The surface this nanobody covers on competence protein ComGF from Facklamia combines strands, neighboring helices and loops. The binder's CDR3 lies mainly against the strands, while its CDR2 meets a largely helical patch.

Target sequence: MNKNRLENHKWQTKLNEALIYQVVFEDEVAFFQLNEENFLEKAQQNLKPTSLEVSDLLTEHKEQLNFTARYHIEGNHINLIQSIHTAKQYEISFEGPKVTLISADGSEIVLERVKR

Starting binder: QVQLVESGGGLVQPGGSLRLSCVDSRSINDNSILNWYRQAPGKERELVAALLIYGFELYADSVKGRFTISRDNAKNTVYLQMRDLKPEDTAVYYCNLADFDGRTRAPWGQGTQVTVSS

Residues are numbered sequentially along each chain, not by an antibody scheme. Every structure and every change in binding here is computed, not measured. Each variant is built on and compared with the reference, the best design so far, beginning with the starting binder.

Problem. F100L replaces a CDR3 phenylalanine that rests against target L65. Is the variant predicted to bind more strongly than the reference, or more weakly?

Solution. More strongly, so F100L enters the reference. The leucine leaves L65 and only grazes target L15 and Y21. A smaller hydrophobic side chain may fit more easily here, though such light contacts do not explain the gain.

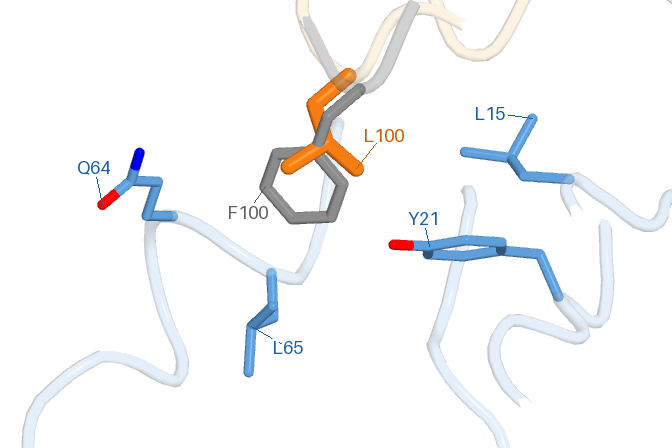
F100L near target L15, Y21, Q64 and L65, with the old side chain gray, the new one orange and target residues blue. Here and below, any dashes link polar atoms that lie close in one sampled model; the text goes by what most predictions agree on, which may be fewer bonds.

Problem. In CDR3, G102 brushes target F67 and I109, and A106 has no lasting contact. Would you expect G102T/A106S to help the binder engage the target?

Solution. Yes, it should help, and both substitutions are carried forward. T102 adds light contact with target Q82 and Y90, S106 remains unengaged, and binder R103 stops packing on target L15. Threonine may steady the loop by restricting its backbone, but neither substitution can be credited alone.

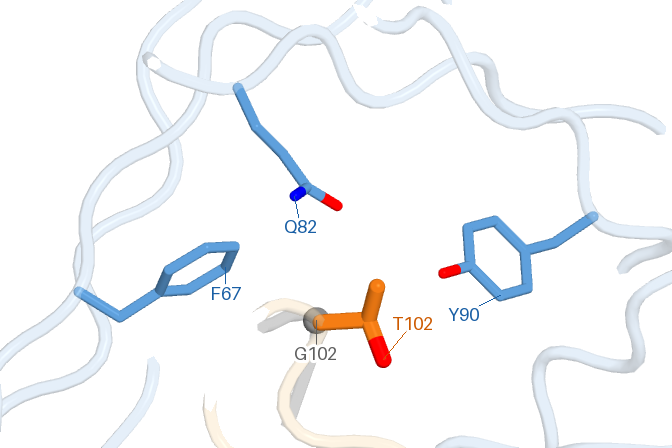
G102T beside target F67, Q82 and Y90.

Problem. Y54, in CDR2, lies against target L57 and H61 and hydrogen-bonds to H61 and Q64. Would removing its hydroxyl with Y54F hurt the binder's grip?

Solution. No, predicted binding holds steady, and the reference stands. Phenylalanine keeps the packing without the hydrogen bonds, and a salt bridge from binder E57 to target K48 also disappears. The ring seems to matter more than its hydroxyl.

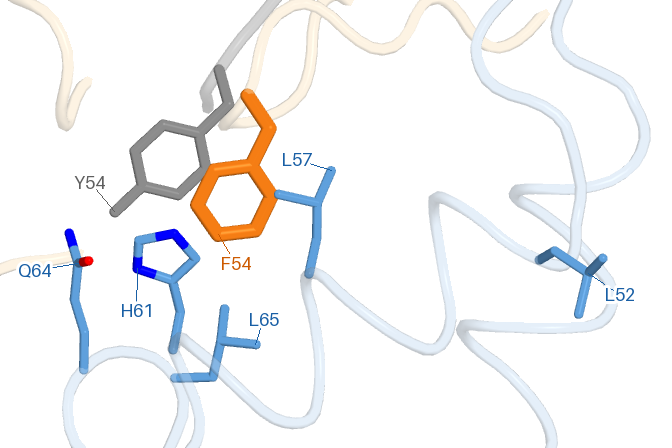
Y54F among target L57, H61, Q64 and L65.

Problem. N31, in CDR1, forms a hydrogen bond with target Q64. Is N31M harmful or helpful?

Solution. Neither, according to the prediction, so N31 stays. Methionine only skims Q64. The lost bond is probably worth little, as is common where water can supply a replacement partner.

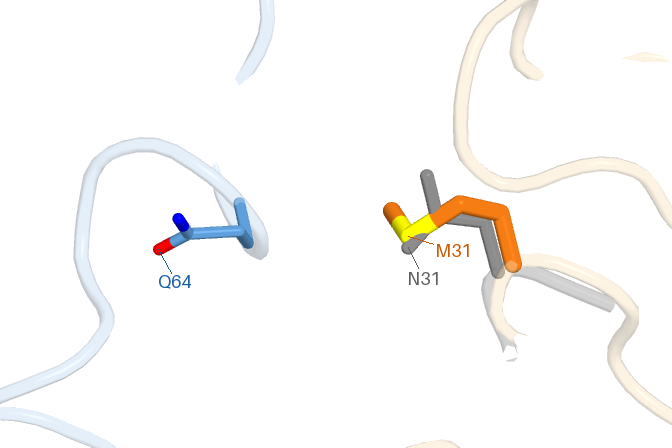
N31M next to target Q64.

Problem. G55, in CDR2, makes no persistent contact with the target. Does G55P reduce the predicted affinity?

Solution. No, it leaves it about as is, and the reference is unchanged. Proline packs against target L52, and binder I53 reaches target H61, while binder Y54 loses its hold on target H61 and Q64. The gains and losses may cancel.

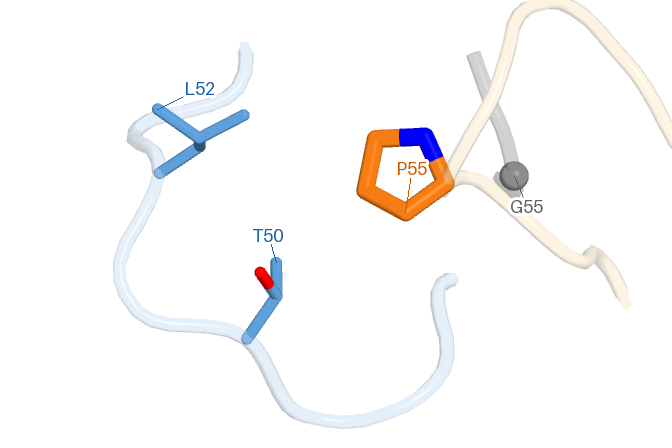
G55P near target T50 and L52.

Problem. R103, in CDR3, nestles against target Y21, F32 and F67, hydrogen-bonding to Y21 and the backbone of Q64, L65 and N66. Which better describes R103S: a stronger binder than the reference, or a weaker one?

Solution. A far weaker one in the prediction, so it is set aside. Serine still touches F32 and F67 but loses Y21 and the hydrogen bonds. Binder N31 and E57 also lose contacts. So short a side chain probably leaves this aromatic pocket underfilled.

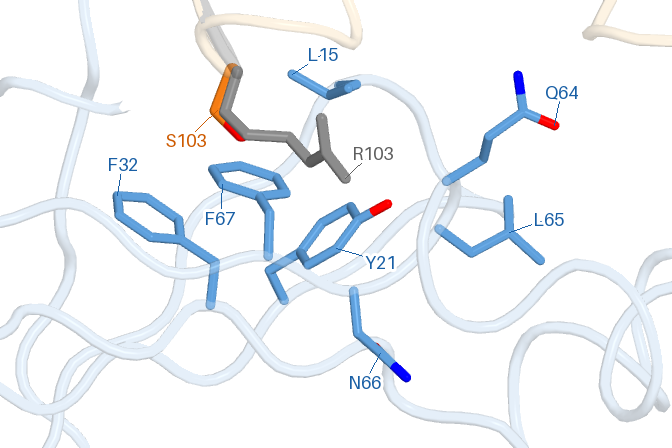
R103S with target Y21, F32, F67 and the Q64 to N66 stretch.

Problem. F56, in CDR2, sits against target L47, V54 and L57. Would you expect F56M to improve engagement?

Solution. No, modelled engagement seems unaffected, and F56 remains. Methionine keeps target L57 and trades the other partners for F39. This hydrophobic patch appears to accept a flexible chain as readily as a ring.

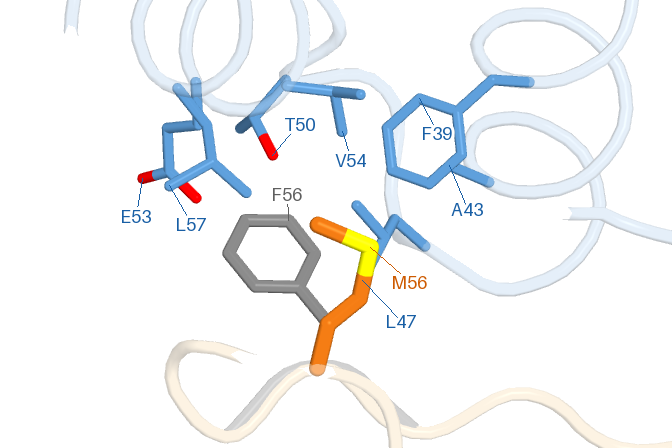
F56M among target F39, L47, V54 and L57.

Problem. Binder T102 lightly touches target F67, Q82, Y90 and I109. Would T102K hurt the binder's grip?

Solution. Yes, it is predicted to weaken binding, and threonine stays. The lysine packs against target K88 instead, and binder Q1 gains contact with target D105. Placing a positive side chain beside another lysine may be costly, as may abandoning the compact fit.

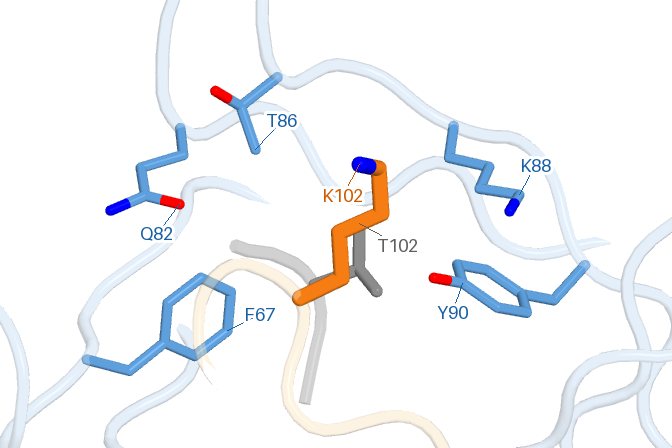
T102K near target F67, Q82, K88 and Y90.

Problem. A98, in CDR3, rests on target L15. Is A98I harmful or helpful?

Solution. Very harmful to predicted binding, so it is dropped. Isoleucine touches target L15 and N16, and new packing appears elsewhere. However, hydrogen bonds vanish from binder N35 to the target's L15 backbone, between the backbones of binder V2 and target D105, and from binder N31 to target Q64. The branched side chain probably wedges apart surfaces that alanine lets meet.

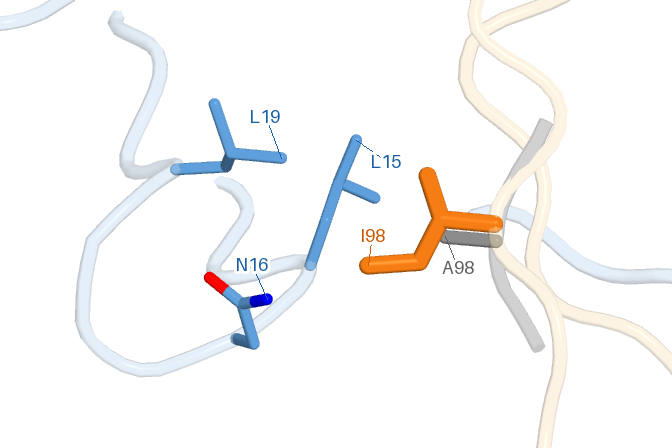
A98I beside target L15, N16 and L19.

Problem. Binder Y54 packs against target L57 and H61 and bonds to H61 and Q64, while binder G55 has no regular partner. Does Y54F/G55K lower the computed affinity?

Solution. No, it stays about level, and the reference holds. F54 retains the packing, K55 finds no lasting partner, and binder E57 loses target K48. Since Y54F alone is also neutral, the lysine seems merely tolerated, perhaps because it faces solvent.

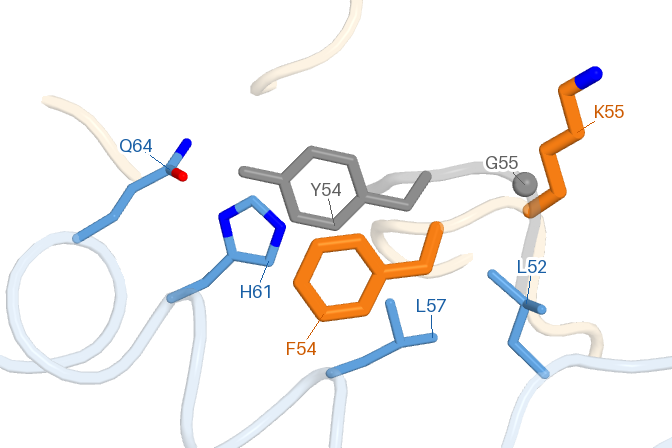
Y54F/G55K near target L52, L57, H61 and Q64.

Problem. Y54F/R105Y changes the tyrosine lying on target L57 and H61 together with a CDR3 arginine. That arginine packs on target L15, hydrogen-bonds to the K14 backbone and pairs backbone to backbone with E108. Is the variant a stronger binder or a weaker one?

Solution. Far weaker, by prediction, and it is discarded. The modelled binder has no reliable placement, so its new contacts cannot be read. Y54F alone changes little, which points to R105Y. A rigid ring may be unable to follow arginine's path along these strands.

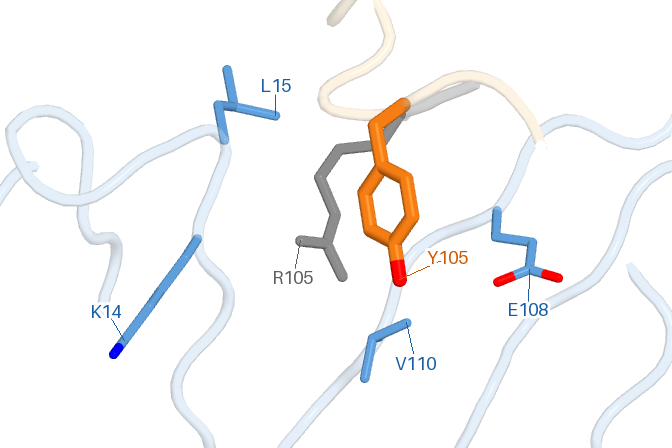
R105Y with target K14, L15, E108 and V110.

Problem. Y59, in CDR2, grazes target N46, while T104, in CDR3, lies against target Y90, S107, E108 and I109. Would you expect Y59V/T104I to help?

Solution. No, it should greatly hinder engagement, so neither substitution is kept. The V59 backbone hydrogen-bonds to target N46, and I104 exchanges target E108 for K88. Binder R103 loses its bond to the target's N66 backbone, amid other gains and losses. The larger isoleucine may shift CDR3, but the two substitutions cannot be separated.

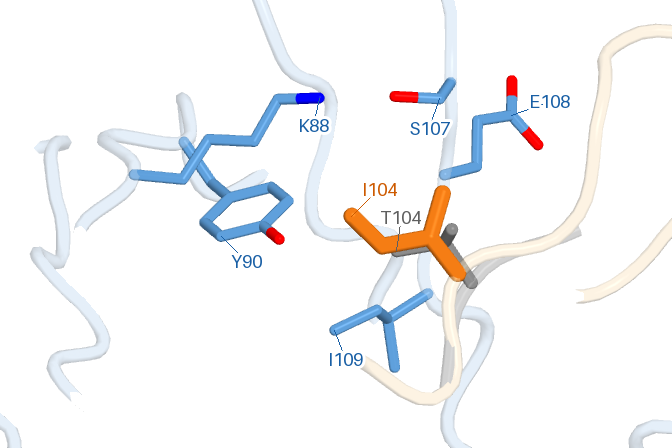
T104I among target K88, Y90, S107, E108 and I109.

Problem. Binder N31 hydrogen-bonds to target Q64, and E57, in CDR2, packs against target K48 and forms a salt bridge with it. Would N31L/E57N loosen the binder's grip?

Solution. No, computed binding holds steady, and the reference stays. L31 merely brushes target Q64, and N57 brushes target N46. The salt bridge seems dispensable, perhaps because water already serves both charges well.

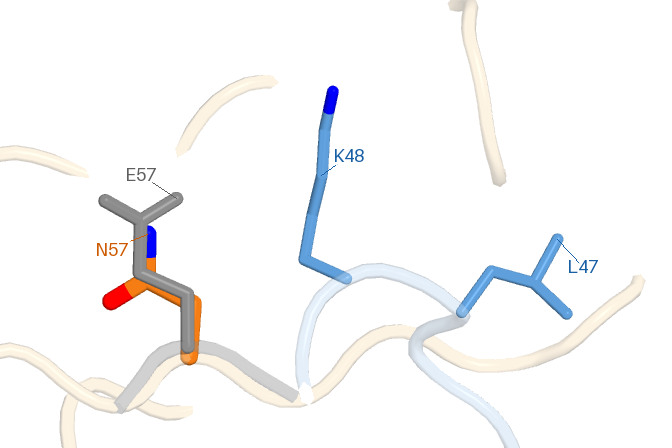
E57N near target L47 and K48.

Problem. Binder Y54 has its packing on target L57 and H61 and its bonds to H61 and Q64, while binder T102 skims target F67, Q82, Y90 and I109. Is Y54W/T102V harmful or helpful?

Solution. Harmful in the model, so it is not adopted. Tryptophan extends the packing to target F39 and L65 but makes no hydrogen bonds, while valine keeps threonine's light contacts. The larger ring may crowd the helices, or the threonine hydroxyl may matter; this variant cannot tell us which.

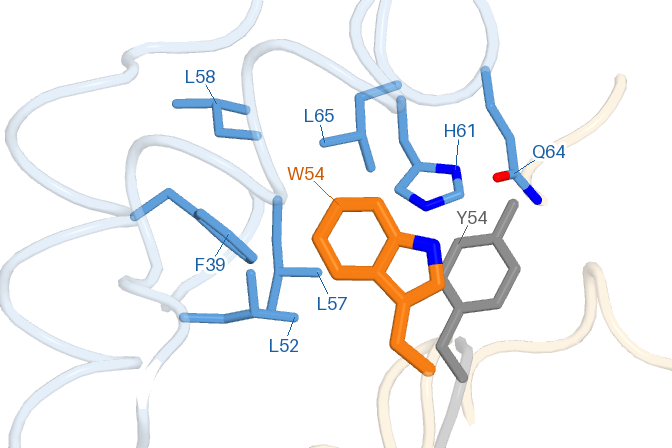
Y54W among target F39, L57, H61, Q64 and L65.

Problem. L58, in CDR2, leans on target A43 and N46. Does L58I reduce the predicted affinity?

Solution. No, it makes little difference, and leucine stays. Isoleucine only grazes target A18 and K42, while binder K64 gains packing on target Q45 and binder R103 on target L15. The exact shape at position 58 seems to matter little.

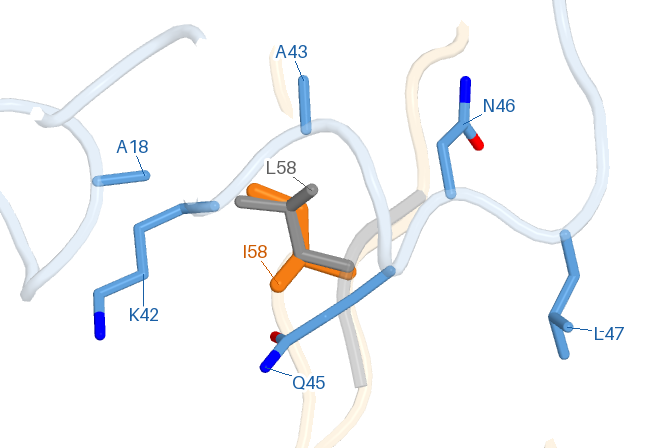
L58I near target A18, K42, A43 and N46.

Problem. Binder R103 packs against target Y21, F32 and F67, with hydrogen bonds to Y21 and the backbone from Q64 to N66. Does R103M make a stronger binder or a weaker one?

Solution. A stronger one, as predicted, and R103M joins the reference. Methionine gives up the hydrogen bonds but keeps the aromatic partners and adds target L15, which binder L100 now packs against too. Taken with the serine result, this suggests that the pocket needs filling, and that methionine fills it without the cost of burying a charge.

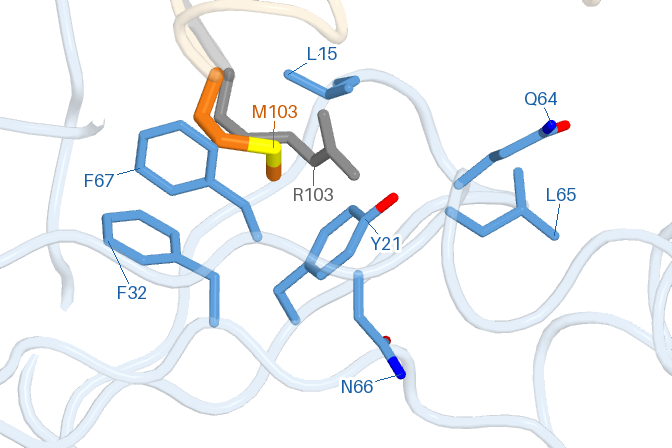
R103M among target L15, Y21, F32 and F67.

Problem. Binder M103 now sits against target L15, Y21, F32 and F67. Would you expect M103Y to help engagement?

Solution. No, it should hinder it severely, so methionine stays. Tyrosine keeps the aromatic partners, touches target N66 and hydrogen-bonds to the L65 and N66 backbone, but loses L15. Binder V2 also stops packing on target D105. A broad, rigid ring probably fits this pocket less well than a slender, flexible chain.

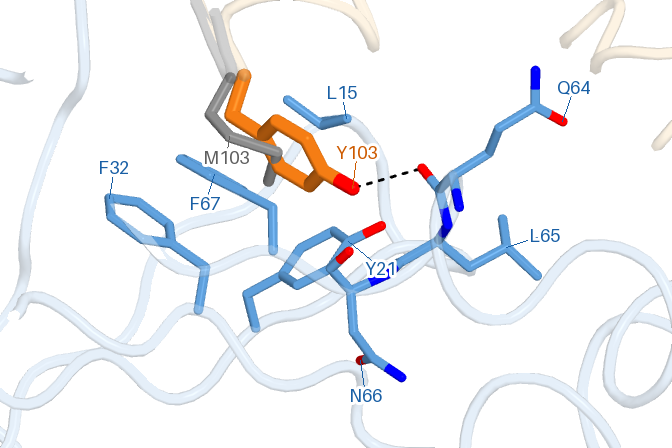
M103Y with target L15, Y21, F32, L65, N66 and F67.

The best design overall is F100L/G102T/R103M/A106S. It is predicted to bind far better than the starting nanobody, with a confidently modelled interface.

Final binder: QVQLVESGGGLVQPGGSLRLSCVDSRSINDNSILNWYRQAPGKERELVAALLIYGFELYADSVKGRFTISRDNAKNTVYLQMRDLKPEDTAVYYCNLADLDTMTRSPWGQGTQVTVSS

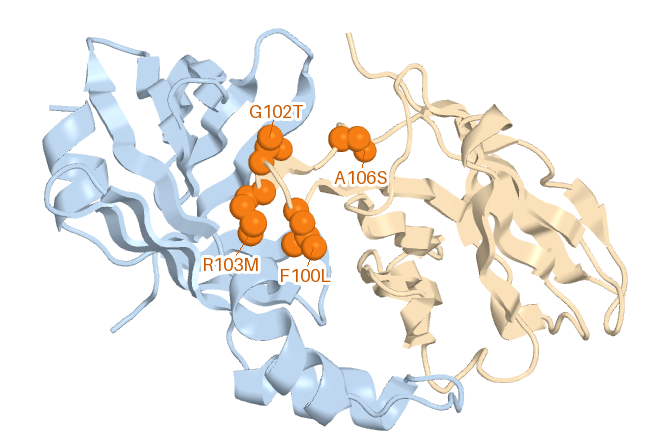
The final complex, with the target pale blue, the binder pale orange and side chains that differ from the start as orange spheres.

The predictions favor a binder whose CDR3 fits closely around target L15 and the pocket formed by Y21, F32 and F67. Binder position 103 does best with a long, flexible, uncharged side chain, position 100 with leucine, and position 98 with a small alanine that leaves nearby backbone hydrogen bonds intact. Threonine suits position 102 better than lysine. Binder T104 and R105, running along target E108, are best retained, although the evidence comes from paired substitutions.

CDR2 appears more forgiving. Tyrosine or phenylalanine at binder position 54 and phenylalanine or methionine at 56 cover the patch around target L57, while the side-chain bonds of binder N31 and E57 seem optional. The predictions argue against added bulk at 98, positive charge at 102, serine or tyrosine at 103, and probably a ring at 105. On this surface, they favor a good fit over extra contacts.